# Reshaping a minibinder for a Rubrivivax PqqD family protein

A lone tryptophan sits in a loop of this binding site, just ahead of a run of aspartates. The rest of the site takes in the edge of a β-strand and several helical stretches. The target is the PqqD family protein of the HPr-rel-A system from Rubrivivax, and its designed partner was an 86-residue minibinder.

Target sequence: MLWMLAPRPAVLLRTWDDDASGIAYDDRNGDTFVLGPLALELITMLHEGGARAPEALLAELARGLGGQAPATLAADIEAELARLSERGLVLSLPST

Starting binder: HRRRAIRERIREAYDKGEPLVGPIIRLKIPPAALKDDRALFSLEINGKVFPPSPLVEAVGVISNLAVNRRVQADDDLELKIEVVDQ

Predicted starting complex, target first:
Amino acid sequence: MLWMLAPRPAVLLRTWDDDASGIAYDDRNGDTFVLGPLALELITMLHEGGARAPEALLAELARGLGGQAPATLAADIEAELARLSERGLVLSLPST
Amino acid sequence: HRRRAIRERIREAYDKGEPLVGPIIRLKIPPAALKDDRALFSLEINGKVFPPSPLVEAVGVISNLAVNRRVQADDDLELKIEVVDQ
């Protein structure tokens, strides 16, 4: 299974690095979403790297967090991706 | 640089046991205002009105409140945001 940004809309990201905050904007319907930090990081990884497996997202995020990876991180990534999908911001692809 | 602060906030939330899943809050903002770096926004949350501020400050208030109150959907907050003509 791969996750990717929804091909429509073109998800527009505005990030404010010093505030660890950002928004995603759906160009087709005009919805704007304030993203929590995990959602923002996941969307940013997909925006920069294209379609990726949840294991790849986990590995990169765990490496970037430093220290010991949190025990719930894998489950939290999957849950957050599902919630982003409910908002139409990401899509899941069959294993290709 | 660009993701260091986000990753630090994620790490901190795990260290504190704060929830990270769920804060995705829909706003109704005209698209032109999103692209205007000088635009100011009035924000009202649960009846409290905040002074006009740049978008980054308004988003920060919303994001921190949603995390601190464990808000998972936009209907858990009485939220209004409007662009201020200046």

Every structure and binding outcome here was computed, and none was measured. In each round, a script changed the best design so far, called the parent sequence, and the variant was compared with that parent.

## Round 1: Arg26Tyr

Within the binder, Arg26Tyr increased predicted affinity for the target. The arginine, on the binder's first strand, had formed a salt bridge with target Asp31 but also lay near the positive charge of target Arg87. Tyrosine still rested against Asp31 and Phe33 and hydrogen-bonded to Asp31, while binder Ile29 gained a backbone hydrogen bond with target Gly30. Relief of charge repulsion may have helped. The change was carried forward.

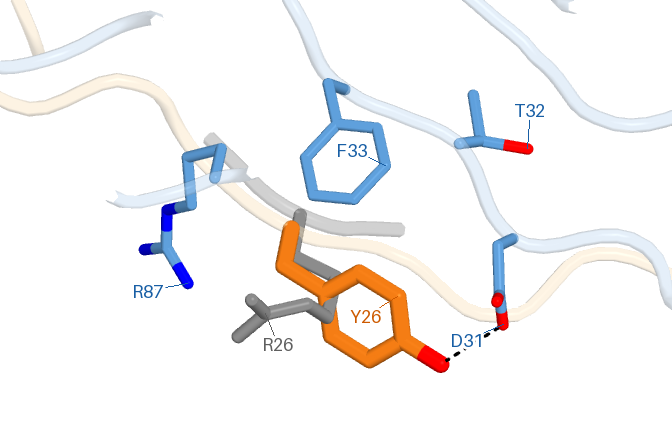
Arg26Tyr, with the old side chain in gray, the new one in orange, and target Asp31, Thr32, Phe33 and Arg87 in blue. Only one of the repeated predictions is pictured each time, with dashes for its possible hydrogen bonds; the text goes by what most predictions agree on, which may be fewer bonds.

## Round 2: Lys28Asp + Val56Lys

With Lys28Asp + Val56Lys, the predicted outcome for binding was a decline. Lys28, on the strand, had made a salt bridge with target Asp31 and a hydrogen bond to the backbone of target Asn29. Aspartate made no lasting contact. In helix 3, Lys56 stayed against target Trp16 and paired with Asp18. Reversing the charge beside Asp31 seems the likelier cost, and the parent sequence stayed.

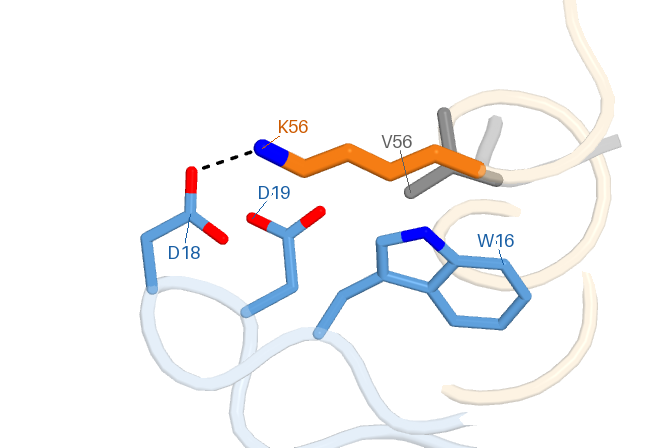
Val56Lys beside target Trp16, Asp18 and Asp19.

## Round 3: Tyr26Glu + Leu34Lys

When Tyr26Glu + Leu34Lys was introduced, modelled binding was greatly weakened. Glu26 put a negative charge near target Asp31, where tyrosine had offered a hydrogen bond. In helix 2, Lys34 still touched target Tyr25 and found hydrogen bonds to Gly30, Asp31 and Thr32, but lost the backbone bond to target Arg14. Either change could have done the damage, and neither was kept.

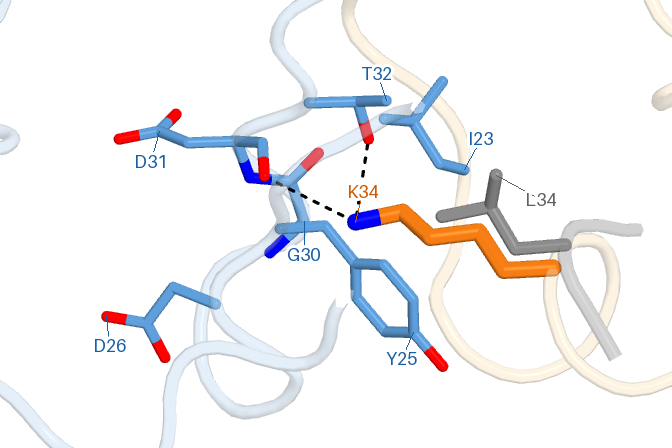
Leu34Lys among target Tyr25, Gly30, Asp31 and Thr32.

## Round 4: Tyr26Gln + Leu27Ile

Tyr26Gln + Leu27Ile was predicted to be about neutral for binding. Gln26 stayed against target Phe33 and hydrogen-bonded to Arg87 instead of Asp31. Ile27 preserved the backbone pairing with target Thr32, its side chain shifting from Val34 to Thr32. This suggests that position 26 could manage without an aromatic ring, at least alongside Ile27. The parent sequence was retained.

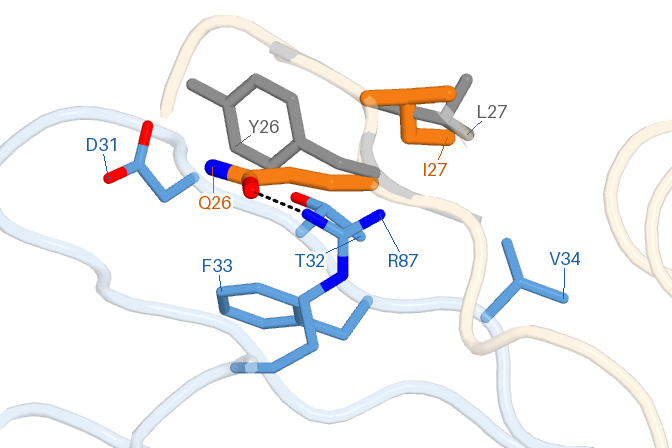
Tyr26Gln + Leu27Ile facing target Asp31, Thr32, Phe33, Val34 and Arg87.

## Round 5: Ile29Ser + Leu34Met

The computed grip of the Ile29Ser + Leu34Met variant loosened sharply. At the end of the strand, Ile29 had paired with the backbone of target Gly30 and leaned on Thr32. Serine only grazed them, and neighboring Lys28 lost its bonds to target Asn29 and Asp31. Met34 moved from target Tyr25 to Ile23 and Thr32. A small polar residue may have let the strand fray, though its effect was not isolated. Both changes were dropped.

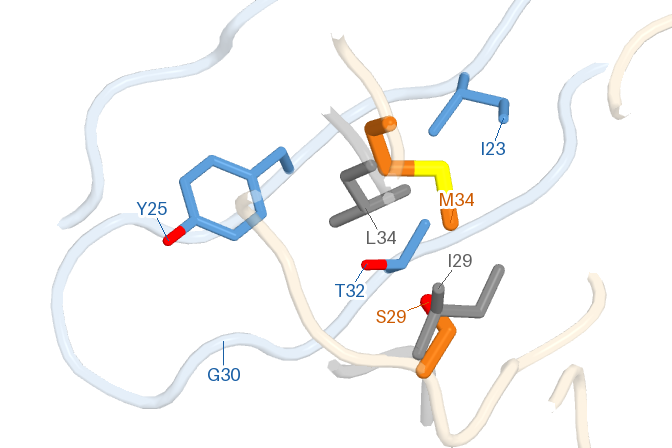
Ile29Ser + Leu34Met with target Ile23, Tyr25, Gly30 and Thr32.

## Round 6: Leu20Ala + Lys35Leu

When the binder carried Leu20Ala + Lys35Leu, its expected affinity fell. Loop position 20 had little contact with the target in either form. Lys35, in helix 2, had formed a salt bridge with target Asp27, which leucine could not replace. That loss is a plausible cause, although trimming Leu20 might also have unsettled the binder's loop. The pair was set aside.

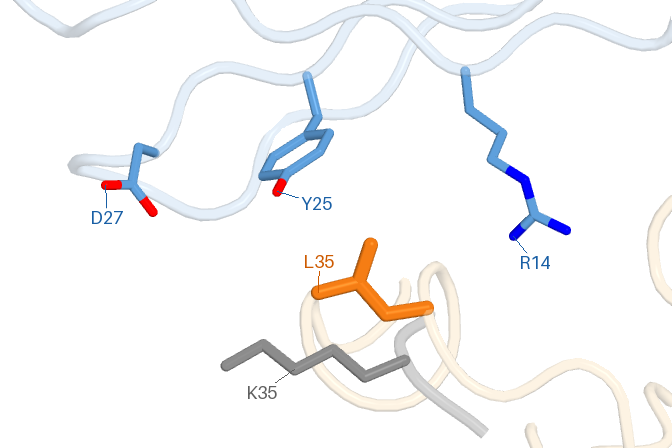
Lys35Leu near target Arg14, Tyr25 and Asp27.

## Round 7: Ile6Val + Ile29Leu

Ile6Val + Ile29Leu increased the binder's predicted affinity. In helix 1, the shorter Val6 stayed against target Ala20 and Pro37 but no longer reached Leu40. Leu29 kept the backbone bond to target Gly30 and gave up the packing against Thr32. Both positions remained hydrophobic, and the contacts do not explain the gain. This variant became the parent sequence.

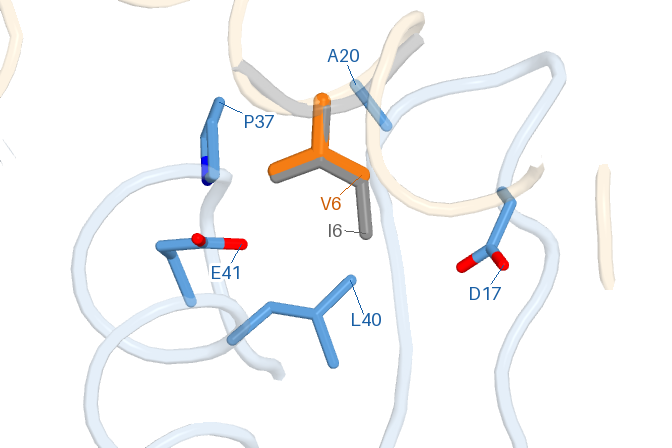
Ile6Val beside target Ala20, Pro37 and Leu40.

## Round 8: Lys16Asn

The binder received Lys16Asn, and the computed outcome was essentially no change in binding. Neither side chain at this helix 1 position made a stable contact with the target, which probably explains why removing the charge mattered so little. The parent sequence kept its lysine.

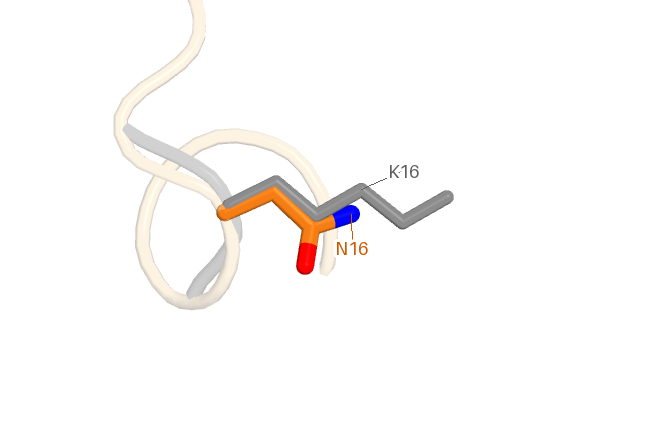
Lys16Asn, with no target residue close enough to be drawn.

## Round 9: Arg2Asn + Ala5Val

When Arg2Asn + Ala5Val entered the parent sequence, predicted binding improved. Both positions, early in helix 1, had only brushed the target's aspartate-rich loop. Asn2 now settled against target Asp17, and Val5 against Asp19 and Ala20. In helix 3, Val59 gained contact with target Gly22, and Ser63 hydrogen-bonded to target Ser21. A closer fit around this loop may account for the gain, though neither change was tested alone. Both were carried forward.

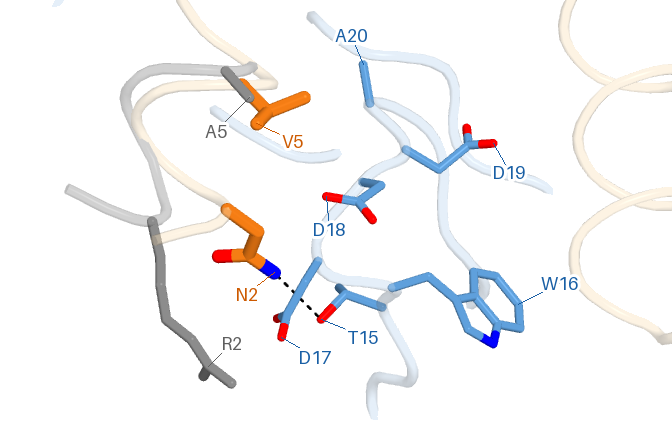
Arg2Asn + Ala5Val along the target loop from Thr15 to Ala20.

## Round 10: Gly22Val

Gly22Val in the binder was a large loss for modelled binding. Glycine and valine alike made only glancing contact with target Glu80 and Arg83, so the local contacts offer no explanation. Glycine can adopt backbone angles that a branched residue resists, and this binder loop may have needed that freedom. The glycine stayed.

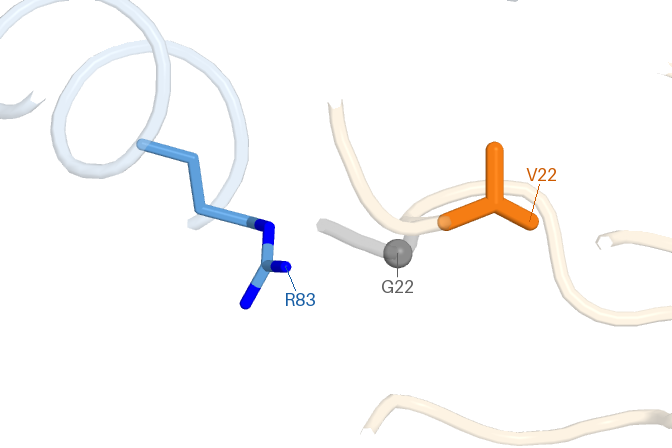
Binder Gly22Val near target Arg83.

## Round 11: Pro23Glu

The predicted grip of the Pro23Glu variant neither tightened nor loosened appreciably. Proline, in the same loop, had skimmed target Arg83, and glutamate merely skimmed Arg87. Despite these nearby positive charges, the new acid formed no salt bridge with the target. The change was not adopted.

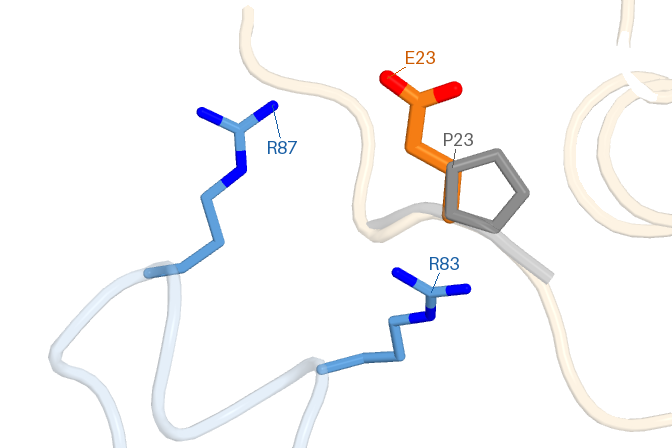
Pro23Glu beside target Arg83 and Arg87.

## Round 12: Val59Trp

With the binder carrying Val59Trp, expected affinity fell steeply. Val59, in helix 3, had nestled against target Trp16, Gly22 and Ile23. Tryptophan touched these and reached Ser21 and Val34 as well, but binder Leu27, Val56 and Ser63 lost their respective contacts with target Val34, Asp19 and Ser21. The bulky ring apparently made its contacts at its neighbors' expense, and valine was retained.

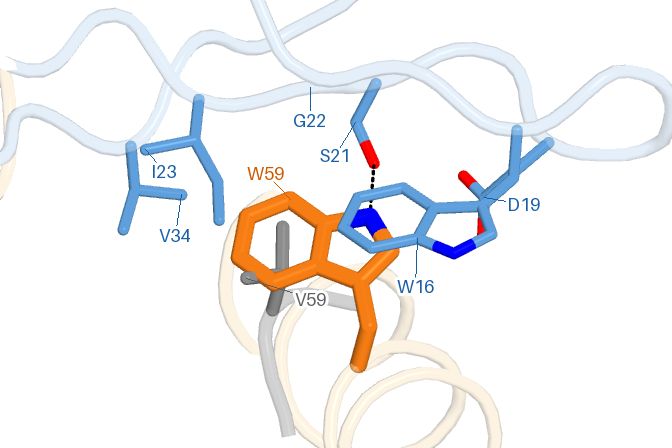
Val59Trp among target Trp16, Ser21, Gly22, Ile23 and Val34.

## Round 13: Tyr26Met + Leu55His

Tyr26Met + Leu55His greatly decreased the binder's computed affinity. Met26 lost the tyrosine's hold on target Asp31 and Phe33, and binder Ile24 let go of target Arg87. In helix 3, His55 lay against target Ile23, whereas leucine had rested on Trp16. Both changes gave up contact with an aromatic ring, so either could be responsible. Neither was kept.

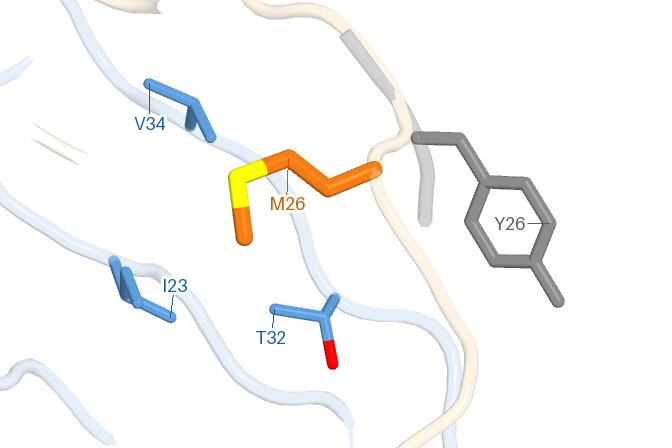
Tyr26Met, with the old binder laid onto the new pose, near target Ile23, Thr32 and Val34.

## Round 14: Val56Lys + Val71Ala

For Val56Lys + Val71Ala, the predicted outcome was little or no change in binding. Lys56 kept the contacts with target Trp16 and Asp19 and added a salt bridge to Asp18, while loop position 71 stayed clear of the target. Exposed salt bridges often yield little because water already satisfies both charges. The result also pointed to Lys28Asp as the liability in round 2. The parent sequence stood.

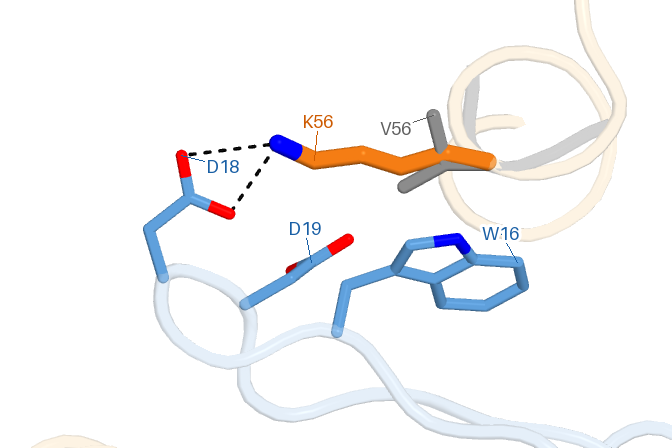
Val56Lys next to target Trp16, Asp18 and Asp19.

## Round 15: Leu55Tyr

When Leu55Tyr was introduced, modelled binding was severely weakened. Leucine had packed against target Trp16, but tyrosine found no steady partner, and binder Val5 and Val56 both lost touch with target Asp19. The larger, stiffer side chain probably did not fit beside the tryptophan, a reading consistent with histidine's departure from it in round 13. Leucine stayed.

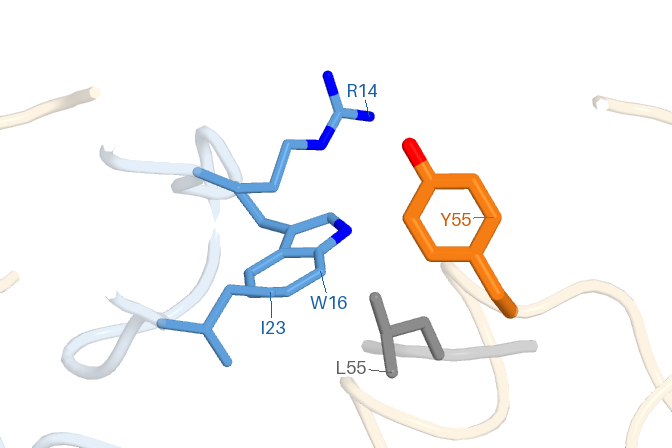
Leu55Tyr with target Arg14, Trp16 and Ile23.

## Round 16: Ile25Val + Leu65Ala

Ile25Val + Leu65Ala was roughly neutral for predicted binding. Valine, like isoleucine, is well suited to strands, and Val25 preserved both the backbone pairing and the packing with target Val34. Binder position 65, in helix 3, had no lasting target contact before or after. The pair was not carried forward.

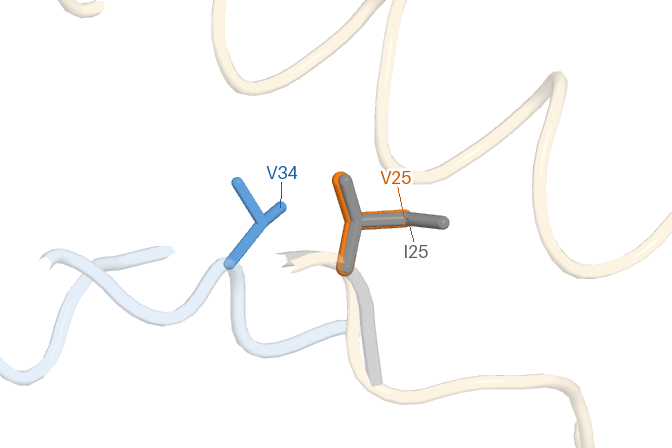
Ile25Val against target Val34.

## Round 17: Ser63Ala

The modelled grip of the Ser63Ala variant held about steady. This helix 3 serine had hydrogen-bonded to target Ser21, whereas alanine only brushed Ser21, Val34, Leu35 and Gly36. The bond therefore seems to have contributed little on balance. The parent sequence was unchanged.

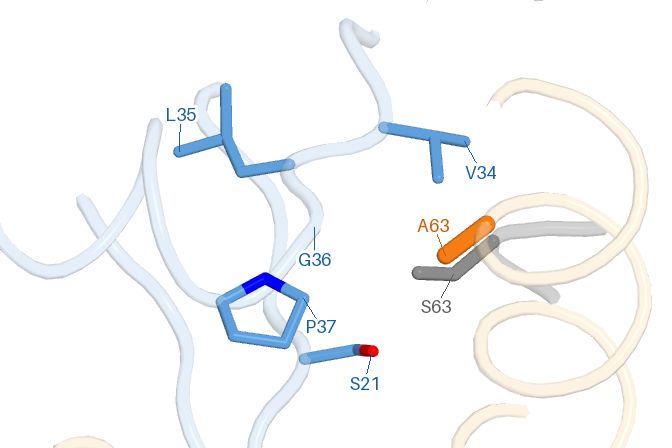
Ser63Ala near target Ser21, Val34, Leu35 and Gly36.

## Round 18: Gly22Val + Gly60Lys

When the binder carried Gly22Val + Gly60Lys, its expected affinity fell. Lys60, in helix 3, made a new contact with target Asp19. Val22 again hardly touched the target, and binder Val59 again lost contact with target Gly22. Round 10 makes valine the likely cause, and lysine may have softened the decline, which was milder here. Neither change was kept.

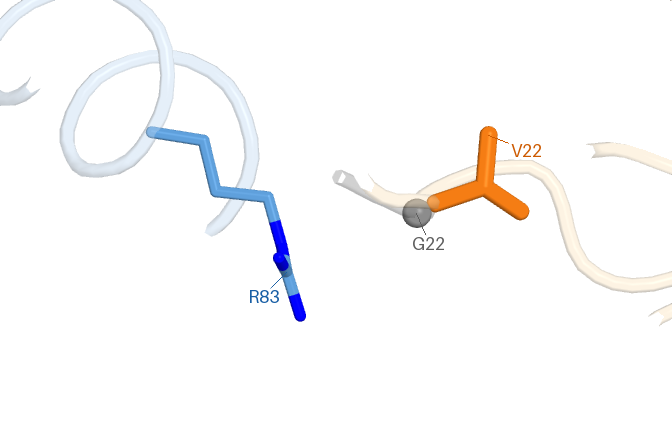
Binder Gly22Val beside target Arg83.

## The resulting design

The best design came from round 9 and carried Arg2Asn + Ala5Val + Ile6Val + Arg26Tyr + Ile29Leu. Its predicted binding was far better than the starting binder's, and its interface was modelled with confidence.

Final binder: HNRRVVRERIREAYDKGEPLVGPIIYLKLPPAALKDDRALFSLEINGKVFPPSPLVEAVGVISNLAVNRRVQADDDLELKIEVVDQ

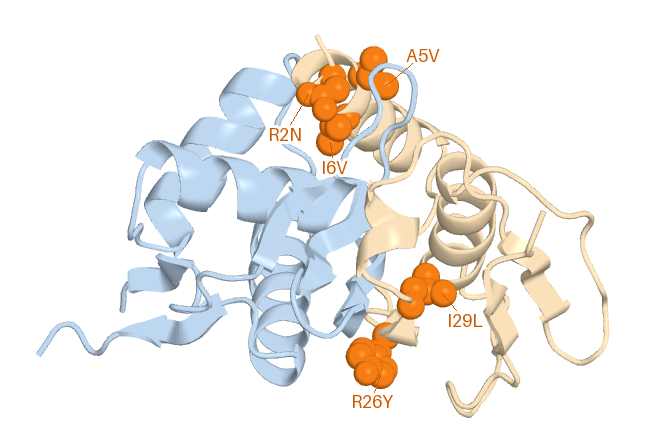
The whole final complex, with the target in pale blue, the binder in pale orange and the side chains that differ from the start as orange spheres.

## What this target wants from a binder

The predictions favored a binder strand whose backbone at positions 25, 27 and 29 paired with target Val34, Thr32 and Gly30, with branched hydrophobic side chains at those positions. Between them, position 26 suited an uncharged hydrogen-bonding residue such as tyrosine, and position 28 a lysine facing target Asp31. In helix 2, the favored design kept Leu34 against target Tyr25 and Lys35 paired with Asp27, though these were only varied alongside other changes.

Around target Trp16, the models preferred modest aliphatic side chains, namely binder Leu55 and Val59, while position 56 also accepted lysine. In helix 1, compact Asn2, Val5 and Val6 fitted along the target's acidic loop. Other contacts persisted without being tested: Arg3 and Arg7 paired with target Glu41, Ile10 lay against target Pro37 and Leu38, Tyr14 bonded to target Asp76, and Ile24 sat against target Phe33 and Leu84.

The predictions argued most clearly against tyrosine at binder position 55, tryptophan at 59 and valine in place of the loop glycine at 22. Paired changes also cautioned against acids near target Asp31 and serine at position 29. Extra contacts alone did not ensure better predicted binding, especially when neighboring residues lost theirs.